# Sequence changes in a minibinder against an Lsr2 family protein

The target is an Lsr2 family protein from Actinomycetota.

Target sequence: MAQKVNIVLVDDIDGSEATETVTFGLDGTTYEIDLNDKNAAALRDVFSGYVGHARKVGAAPRRARRAAAASSGPSAKEIRDWARSNGHDVPDRGRVSAEVREAYDRAH

Starting binder sequence: SNPREVRRLERFLADYNARHRREMAGLFDHIRRKRRRGLPVTEGDFGAVPDALFLHLVVVKAMEKAIARAAQ

Co-folded model of the target and the binder:
Amino acid sequence: MAQKVNIVLVDDIDGSEATETVTFGLDGTTYEIDLNDKNAAALRDVFSGYVGHARKVGAAPRRARRAAAASSGPSAKEIRDWARSNGHDVPDRGRVSAEVREAYDRAH
Amino acid sequence: SNPREVRRLERFLADYNARHRREMAGLFDHIRRKRRRGLPVTEGDFGAVPDALFLHLVVVKAMEKAIARAAQ
Repeated sequence: MAQKVNIVLVDDIDGSEATETVTFGLDGTTYEIDLNDKNAAALRDVFSGYVGHARKVGAAPRRARRAAAASSGPSAKEIRDWARSNGHDVPDRGRVSAEVREAYDRAH
Repeated sequence: SNPREVRRLERFLADYNARHRREMAGLFDHIRRKRRRGLPVTEGDFGAVPDALFLHLVVVKAMEKAIARAAQ
């Protein structure tokens, strides 16, 4: 006799039948919870308050990613230190000139 | 099973519960201080307490599920 297996998803809060699995992260760990429609809507309502104050991560615009990559390059201090070691007349602080920055990039 | 992951998650759960208890205790202390001073207690004094209680339960259940999975 053939037997049909039905998998019933159970709401982790109240033990009723769940309709979806919600995934969330907290402090670098991803969690899953199975929820019925009521509890899933309630959780999303709570999260909407926090999401409205948060910065979205991972789907950064292409221009923002390019800017972030540029900012991950050498600091102004590193360029100034290199420039002084290489005979350039630069101040101890403040903005690095385009000419000095270009010289740094050519050497690196 | 992954016993290191179980221990890590159990510590996170314990820390999470301890923070929640401190937050609730702080709220009740705040309310007690207002009452001693003759100040009215308003709906705003409870703030997001209902949402915090629901979120706490969701997070605890999700962490317990993750611990059970790591222990298999």

All structures and binding effects described here are computational predictions, with no experimental measurement behind them.

Trial 1. The starting binder, as the first reference, receives Phe54Leu and Lys65Arg in helix 2. Phe54 lies against target Asn39, Ala42 and Leu43, and Lys65 forms salt bridges with target Asp12 and Asp34. The pair is predicted to be strongly detrimental and is not kept. The variant cannot be placed reliably on the target. Leucine may cover too little of the target helix, or arginine may fit the acidic pair poorly despite keeping the charge.

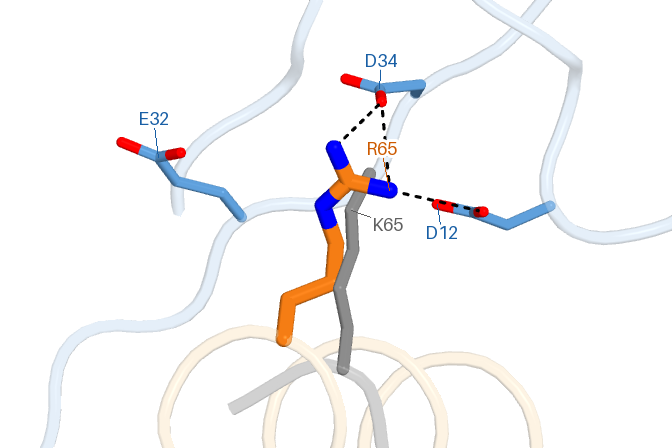
Lys65Arg beside target Asp12, Glu32 and Asp34, with the old side chain gray, the new one orange and target residues blue. Here and below, any dashes link polar atoms that lie close in one sampled model; only those that persist from model to model count as bonds in the text.

Trial 2. The changes are Leu55Tyr, Leu57Arg and Lys65Leu, all in helix 2. Leu55 contacts target Val46, Phe47 and Tyr50, Leu57 contacts target Ile13, and Lys65 pairs with the two target aspartates. The variant is expected to be far less able to bind and is discarded. No dependable binding geometry emerges. Leucine cannot replace the salt bridges, and tyrosine may crowd a nonpolar patch, but the effects cannot be separated.

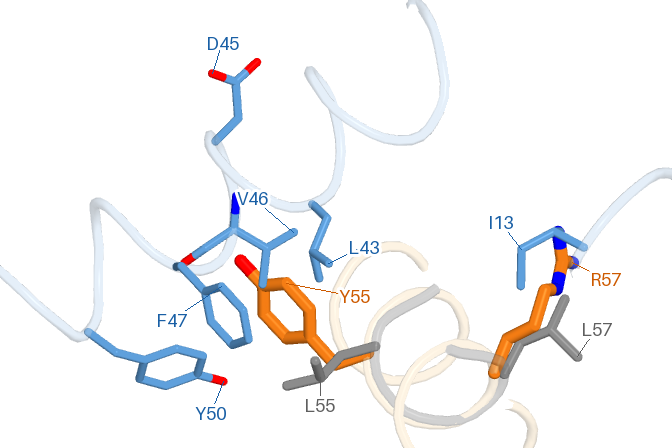
Leu55Tyr and Leu57Arg overlaid on the reference pose, with target Ile13, Leu43, Val46, Phe47 and Tyr50.

Trial 3. Leu57Arg is made alone, replacing the leucine that rests on target Ile13. The change boosts predicted binding, and the variant becomes the reference. Arg57 still lies against Ile13 and adds a hydrogen bond to its backbone, while binder Lys61 moves from target Ile13 to Ile33. Arginine probably suits this site because its aliphatic stem preserves the nonpolar contact while its tip donates a hydrogen bond.

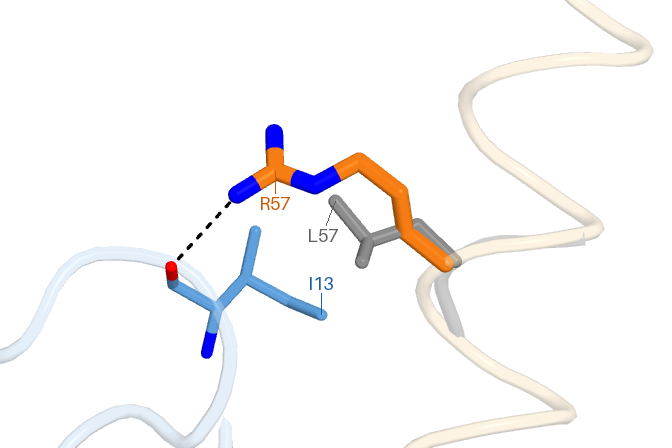
Leu57Arg beside target Ile13.

Trial 4. Phe54Tyr and Ala62Lys are combined in helix 2. Phe54 meets target Asn39, Ala42 and Leu43, and Ala62 sits against target Phe24 and Tyr31. The computed verdict is greatly reduced binding, so the reference stands. The complex is too uncertain to assign contacts. A long, charged lysine plausibly fits badly where a methyl group meets aromatic rings, although the added hydroxyl at position 54 may also contribute.

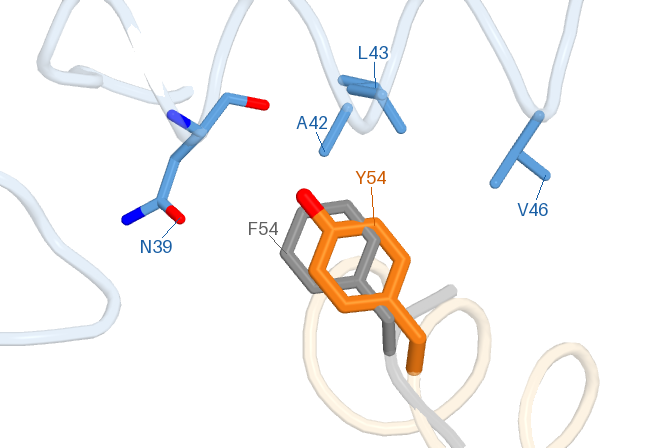
Phe54Tyr overlaid on the reference pose, with target Asn39, Ala42, Leu43 and Val46.

Trial 5. Arg22Ala in helix 1 and Leu39Lys in the loop replace binder residues with no persistent target contact. The pair is predicted to be essentially inconsequential and is not retained. Neither new residue engages the target consistently, which probably explains the result.

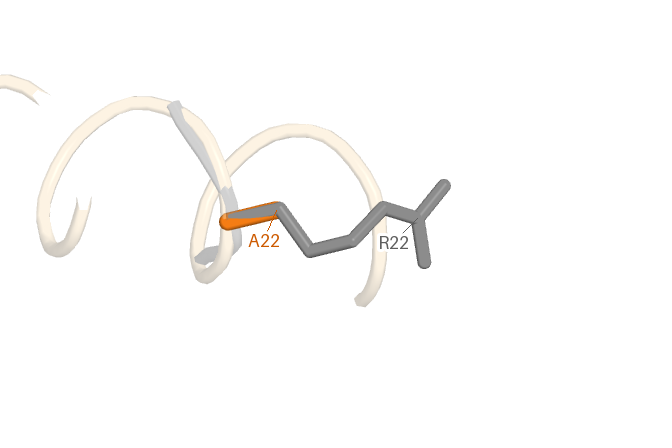
Arg22Ala, with the old binder overlaid on the new pose and no target residue close enough to draw.

Trial 6. Ala14Arg and Arg22Ala accompany the reversion Arg57Leu. Ala14 and Arg22, in helix 1, have no regular target partner, whereas Arg57 hydrogen-bonds to target Ile13. The modelled variant is much less able to bind and is dropped. Leu57 touches Ile13 without the hydrogen bond, the binder shifts, and its Lys61 loses contact with target Asp12 and Ile33. The missing bond is a likely cause, though it is not isolated here.

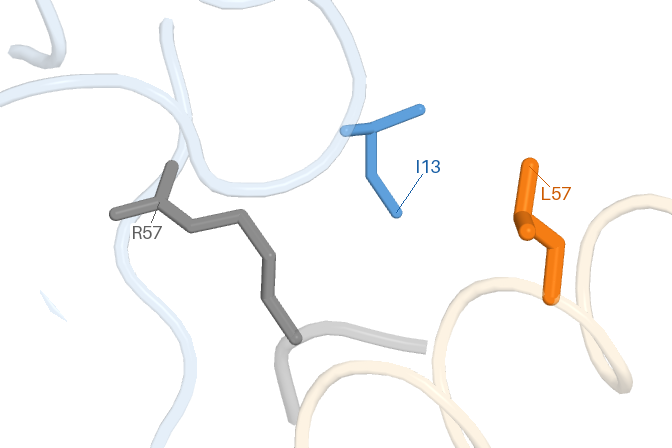
Arg57Leu beside target Ile13, with the old binder overlaid on the new pose.

Trial 7. Arg57Phe and Ala62Glu alter the helix 2 residues facing target Ile13 and the target Phe24/Tyr31 pair, respectively. Together they sharply reduce predicted binding and are not kept. No reliable bound arrangement is found. The phenylalanine side chain cannot donate the hydrogen bond, and glutamate would press a charge against aromatic rings; either could be responsible.

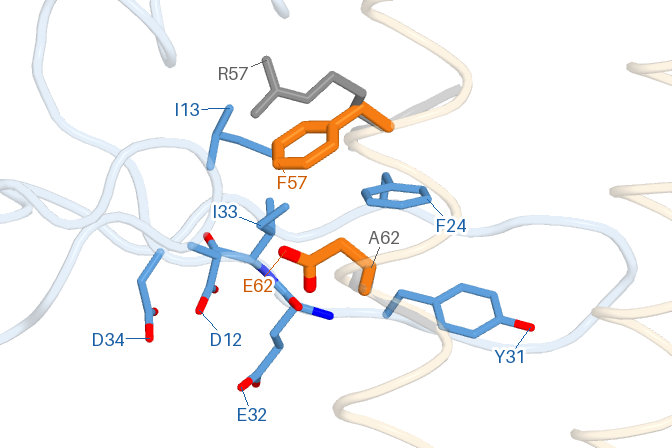
Ala62Glu and Arg57Phe overlaid on the reference pose, with target residues including Ile13, Phe24 and Tyr31.

Trial 8. Phe54Leu is paired with Arg69Ser, near the end of helix 2. Phe54 covers target Asn39, Ala42 and Leu43, while Arg69 only grazes target Glu32. The predicted verdict is much weaker binding, and the reference is unchanged. The variant's placement is uncertain. Because Arg69 makes so little contact and trial 1 shares Phe54Leu, loss of the aromatic ring is the likelier explanation.

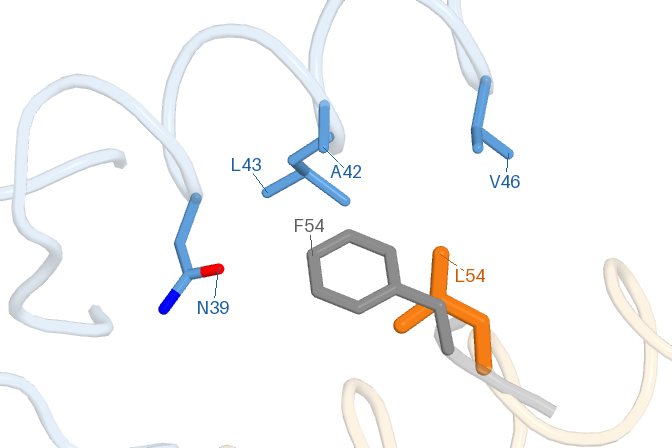
Phe54Leu overlaid on the reference pose, with target Asn39, Ala42, Leu43 and Val46.

Trial 9. Helix 2 receives Val59Ile, Met63Val and Arg69Ile. Val59 contacts target Phe24, Met63 contacts target Tyr31, and Arg69 brushes target Glu32. The set is computed to be about neutral and is not adopted. Ile59 keeps Phe24 and reaches target Leu26, as does binder Phe12, and Val63 keeps Tyr31. Ile69 has no lasting partner, and binder Lys61 loses target Ile33. This aromatic patch appears to tolerate different aliphatic side chains of moderate size.

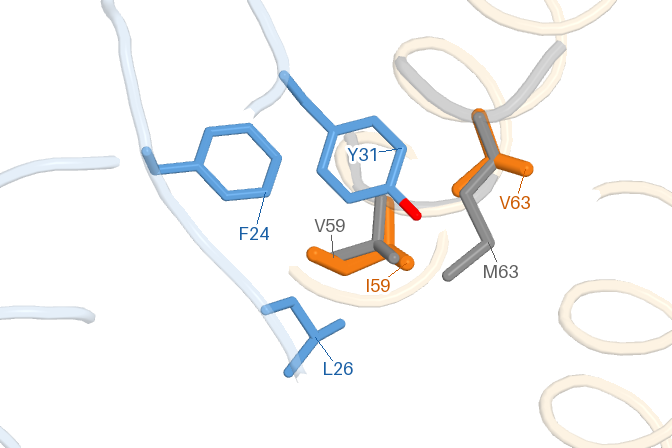
Val59Ile and Met63Val beside target Phe24, Leu26 and Tyr31.

Trial 10. The changes are Asp51Glu, Leu55Met and Arg57Leu in helix 2. Asp51 touches target Val46, Leu55 touches target Val46 and Phe47, and Arg57 bonds to target Ile13. The variant is expected to be less able to bind and is set aside. Glu51 keeps Val46, Met55 adds target Leu43 and Tyr50, and binder Lys61 returns from target Ile33 to Ile13. Leu57 retains only nonpolar contact, and the methionine's wider reach apparently does not offset the lost hydrogen bond.

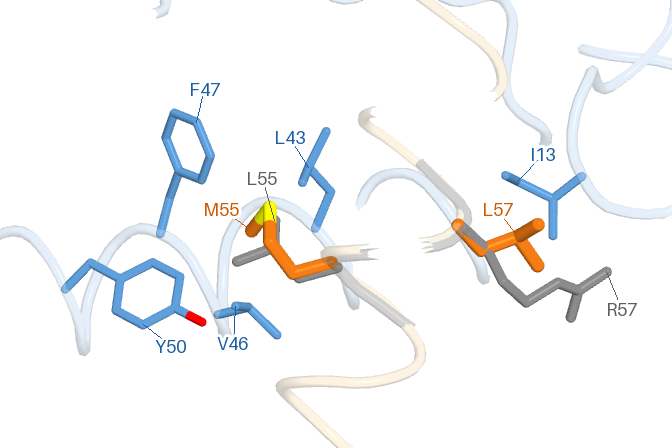
Leu55Met and Arg57Leu beside target Ile13, Leu43, Val46, Phe47 and Tyr50.

Trial 11. Phe12Trp in helix 1 joins Leu55Met and Ala66Phe in helix 2. Binder Phe12 skims target Asp27, Thr29 and Tyr31, Leu55 meets target Val46 and Phe47, and Ala66 rests on target Tyr31. The combination greatly reduces modelled binding and is discarded. No trustworthy complex results. Since Met55 is accommodated in trial 10, crowding near Tyr31 by one or both enlarged aromatic side chains seems the more probable cause.

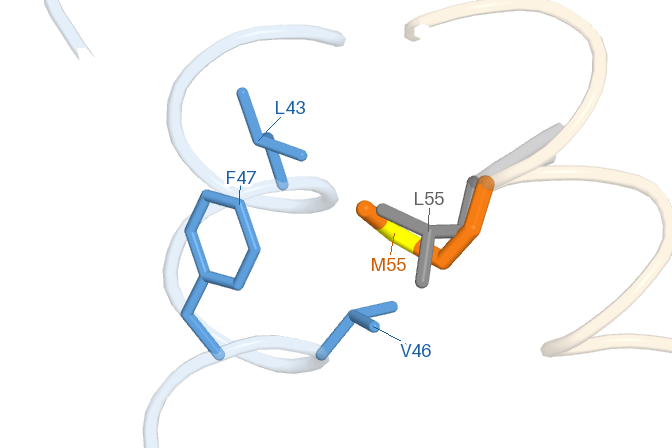
Leu55Met overlaid on the reference pose, with target Leu43, Val46 and Phe47.

Trial 12. Leu39Lys in the loop and Pro50Glu in helix 2 replace residues without sustained target contact. The computed verdict is improved binding, and both changes enter the reference. Lys39 forms a salt bridge with target Asp89, while Glu50 has no stable partner. Binder Arg19 gains a salt bridge with target Asp27, and binder His30 meets target Val90 and Pro91. The new charge pairs may help, and removing proline may steady the helix. Neither change earns sole credit, particularly as Lys39 makes no such bridge in trial 5.

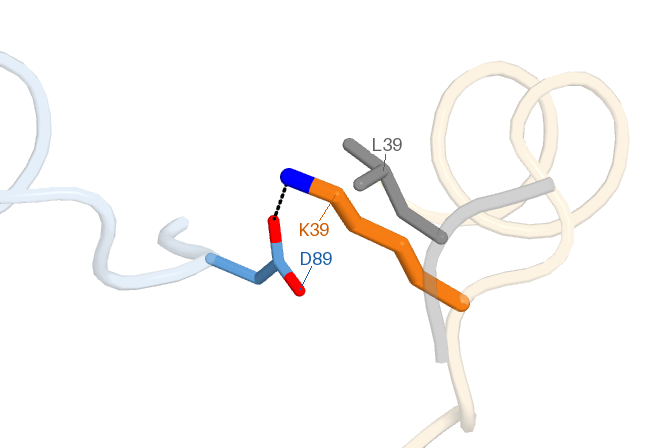
Leu39Lys beside target Asp89, with the old binder overlaid on the new pose.

Trial 13. Arg57Leu is made alone, replacing the arginine that lies on target Ile13 and bonds to its backbone. The change is predicted to be strongly detrimental, so Arg57 stays. The binder can no longer be positioned with confidence. This supports a role for the hydrogen bond, although contacts alone do not explain so large a loss, given that the starting binder docks with leucine here.

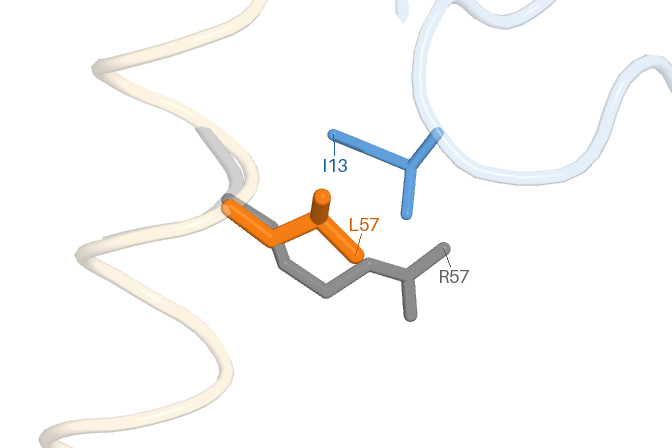
Arg57Leu overlaid on the reference pose, with target Ile13.

Trial 14. Glu23Asp in helix 1 is combined with Met63Phe in helix 2. Glu23 contacts target Arg93, and Met63 contacts target Tyr31. The variant is expected to be far less able to bind and is not kept. Phe63 still meets Tyr31, but Asp23 loses Arg93, and binder His30 and Lys34 separate from the target's Asp89 to Pro91 segment. Aspartate may be too short to reach its partner, or the rigid ring may sit less well than methionine.

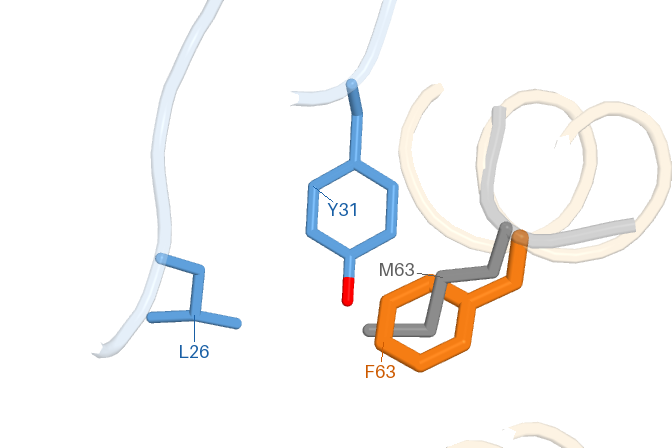
Met63Phe beside target Leu26 and Tyr31.

Trial 15. Asp45Phe replaces a binder residue early in helix 2 that lightly touches target Asp89 and Pro91. The change markedly reduces predicted binding and is dropped. The binder adopts a different pose, in which Phe45 has no consistent target contact. Losing an aspartate near the helix start may disturb local structure, but the contacts do not establish a cause.

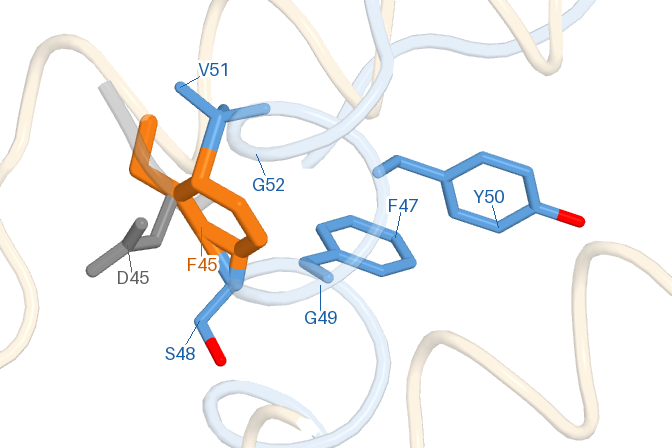
Asp45Phe near target Phe47 through Gly52, with the old binder overlaid on the new pose.

Trial 16. Phe12Ala and Asp29Glu in helix 1 accompany Glu50Arg in helix 2. Binder Phe12 grazes target Asp27, Thr29 and Tyr31, while binder Asp29 and Glu50 have no persistent partners. The predicted verdict is improved binding, and the variant becomes the reference. Ala12 only brushes target Tyr31, and Glu29 and Arg50 remain unengaged, so the contacts do not explain the gain.

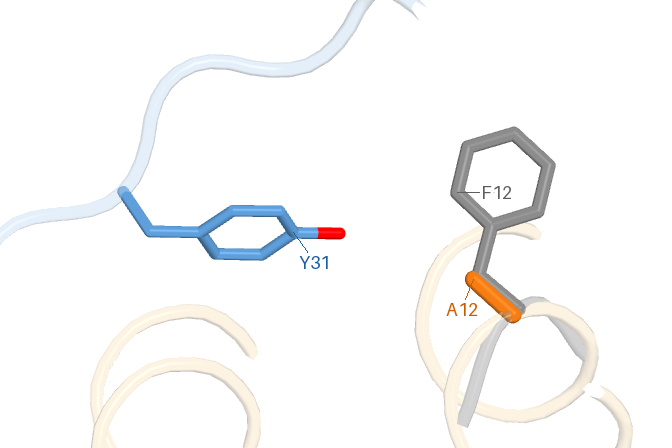
Phe12Ala beside target Tyr31, with the old binder overlaid on the new pose.

The trial 16 variant is the best overall, with a confidently modelled interface and far better predicted binding than the start. It carries Phe12Ala, Asp29Glu, Leu39Lys, Pro50Arg and Leu57Arg.

Final binder sequence: SNPREVRRLERALADYNARHRREMAGLFEHIRRKRRRGKPVTEGDFGAVRDALFLHRVVVKAMEKAIARAAQ

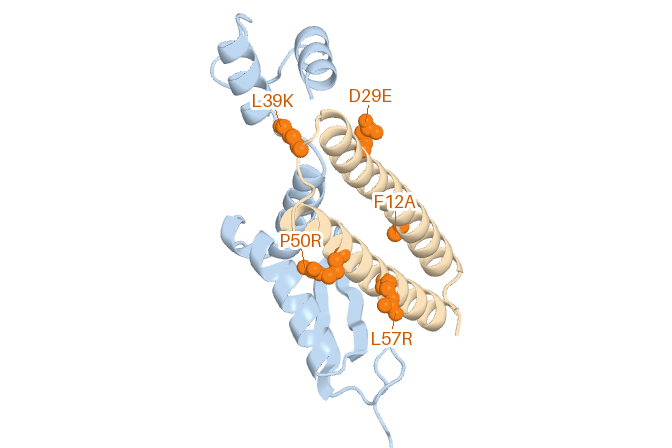
The final complex, with the target pale blue, the binder pale orange and side chains that differ from the start as orange spheres.

The predictions favor a largely nonpolar face on binder helix 2. Phe54 and Leu55, flanked by Asp51, cover the target helix from Asn39 to Phe47, and Val58 meets target Ile13, Ile33 and Leu43. Against target Phe24 and Tyr31, moderate aliphatic side chains suit positions 59 and 63, and alanine suits 62 and 66.

Polar contacts border this face. The best supported is binder Arg57 to the backbone of target Ile13. Binder Lys65 pairs with target Asp12 and Asp34, and Lys61 lies against target Asp12 and Ile33. From helix 1, Arg8, Tyr16 and Arg19 engage target Thr29, Leu26 and Asp27, respectively. The bridge from Lys39 to target Asp89 is not among the final contacts.

The predictions disfavor leucine in place of Arg57 and phenylalanine at binder position 45. On the weaker evidence of combined changes, they also disfavor replacing Phe54 or Lys65, placing a charge at 62, and adding large aromatic side chains around target Tyr31.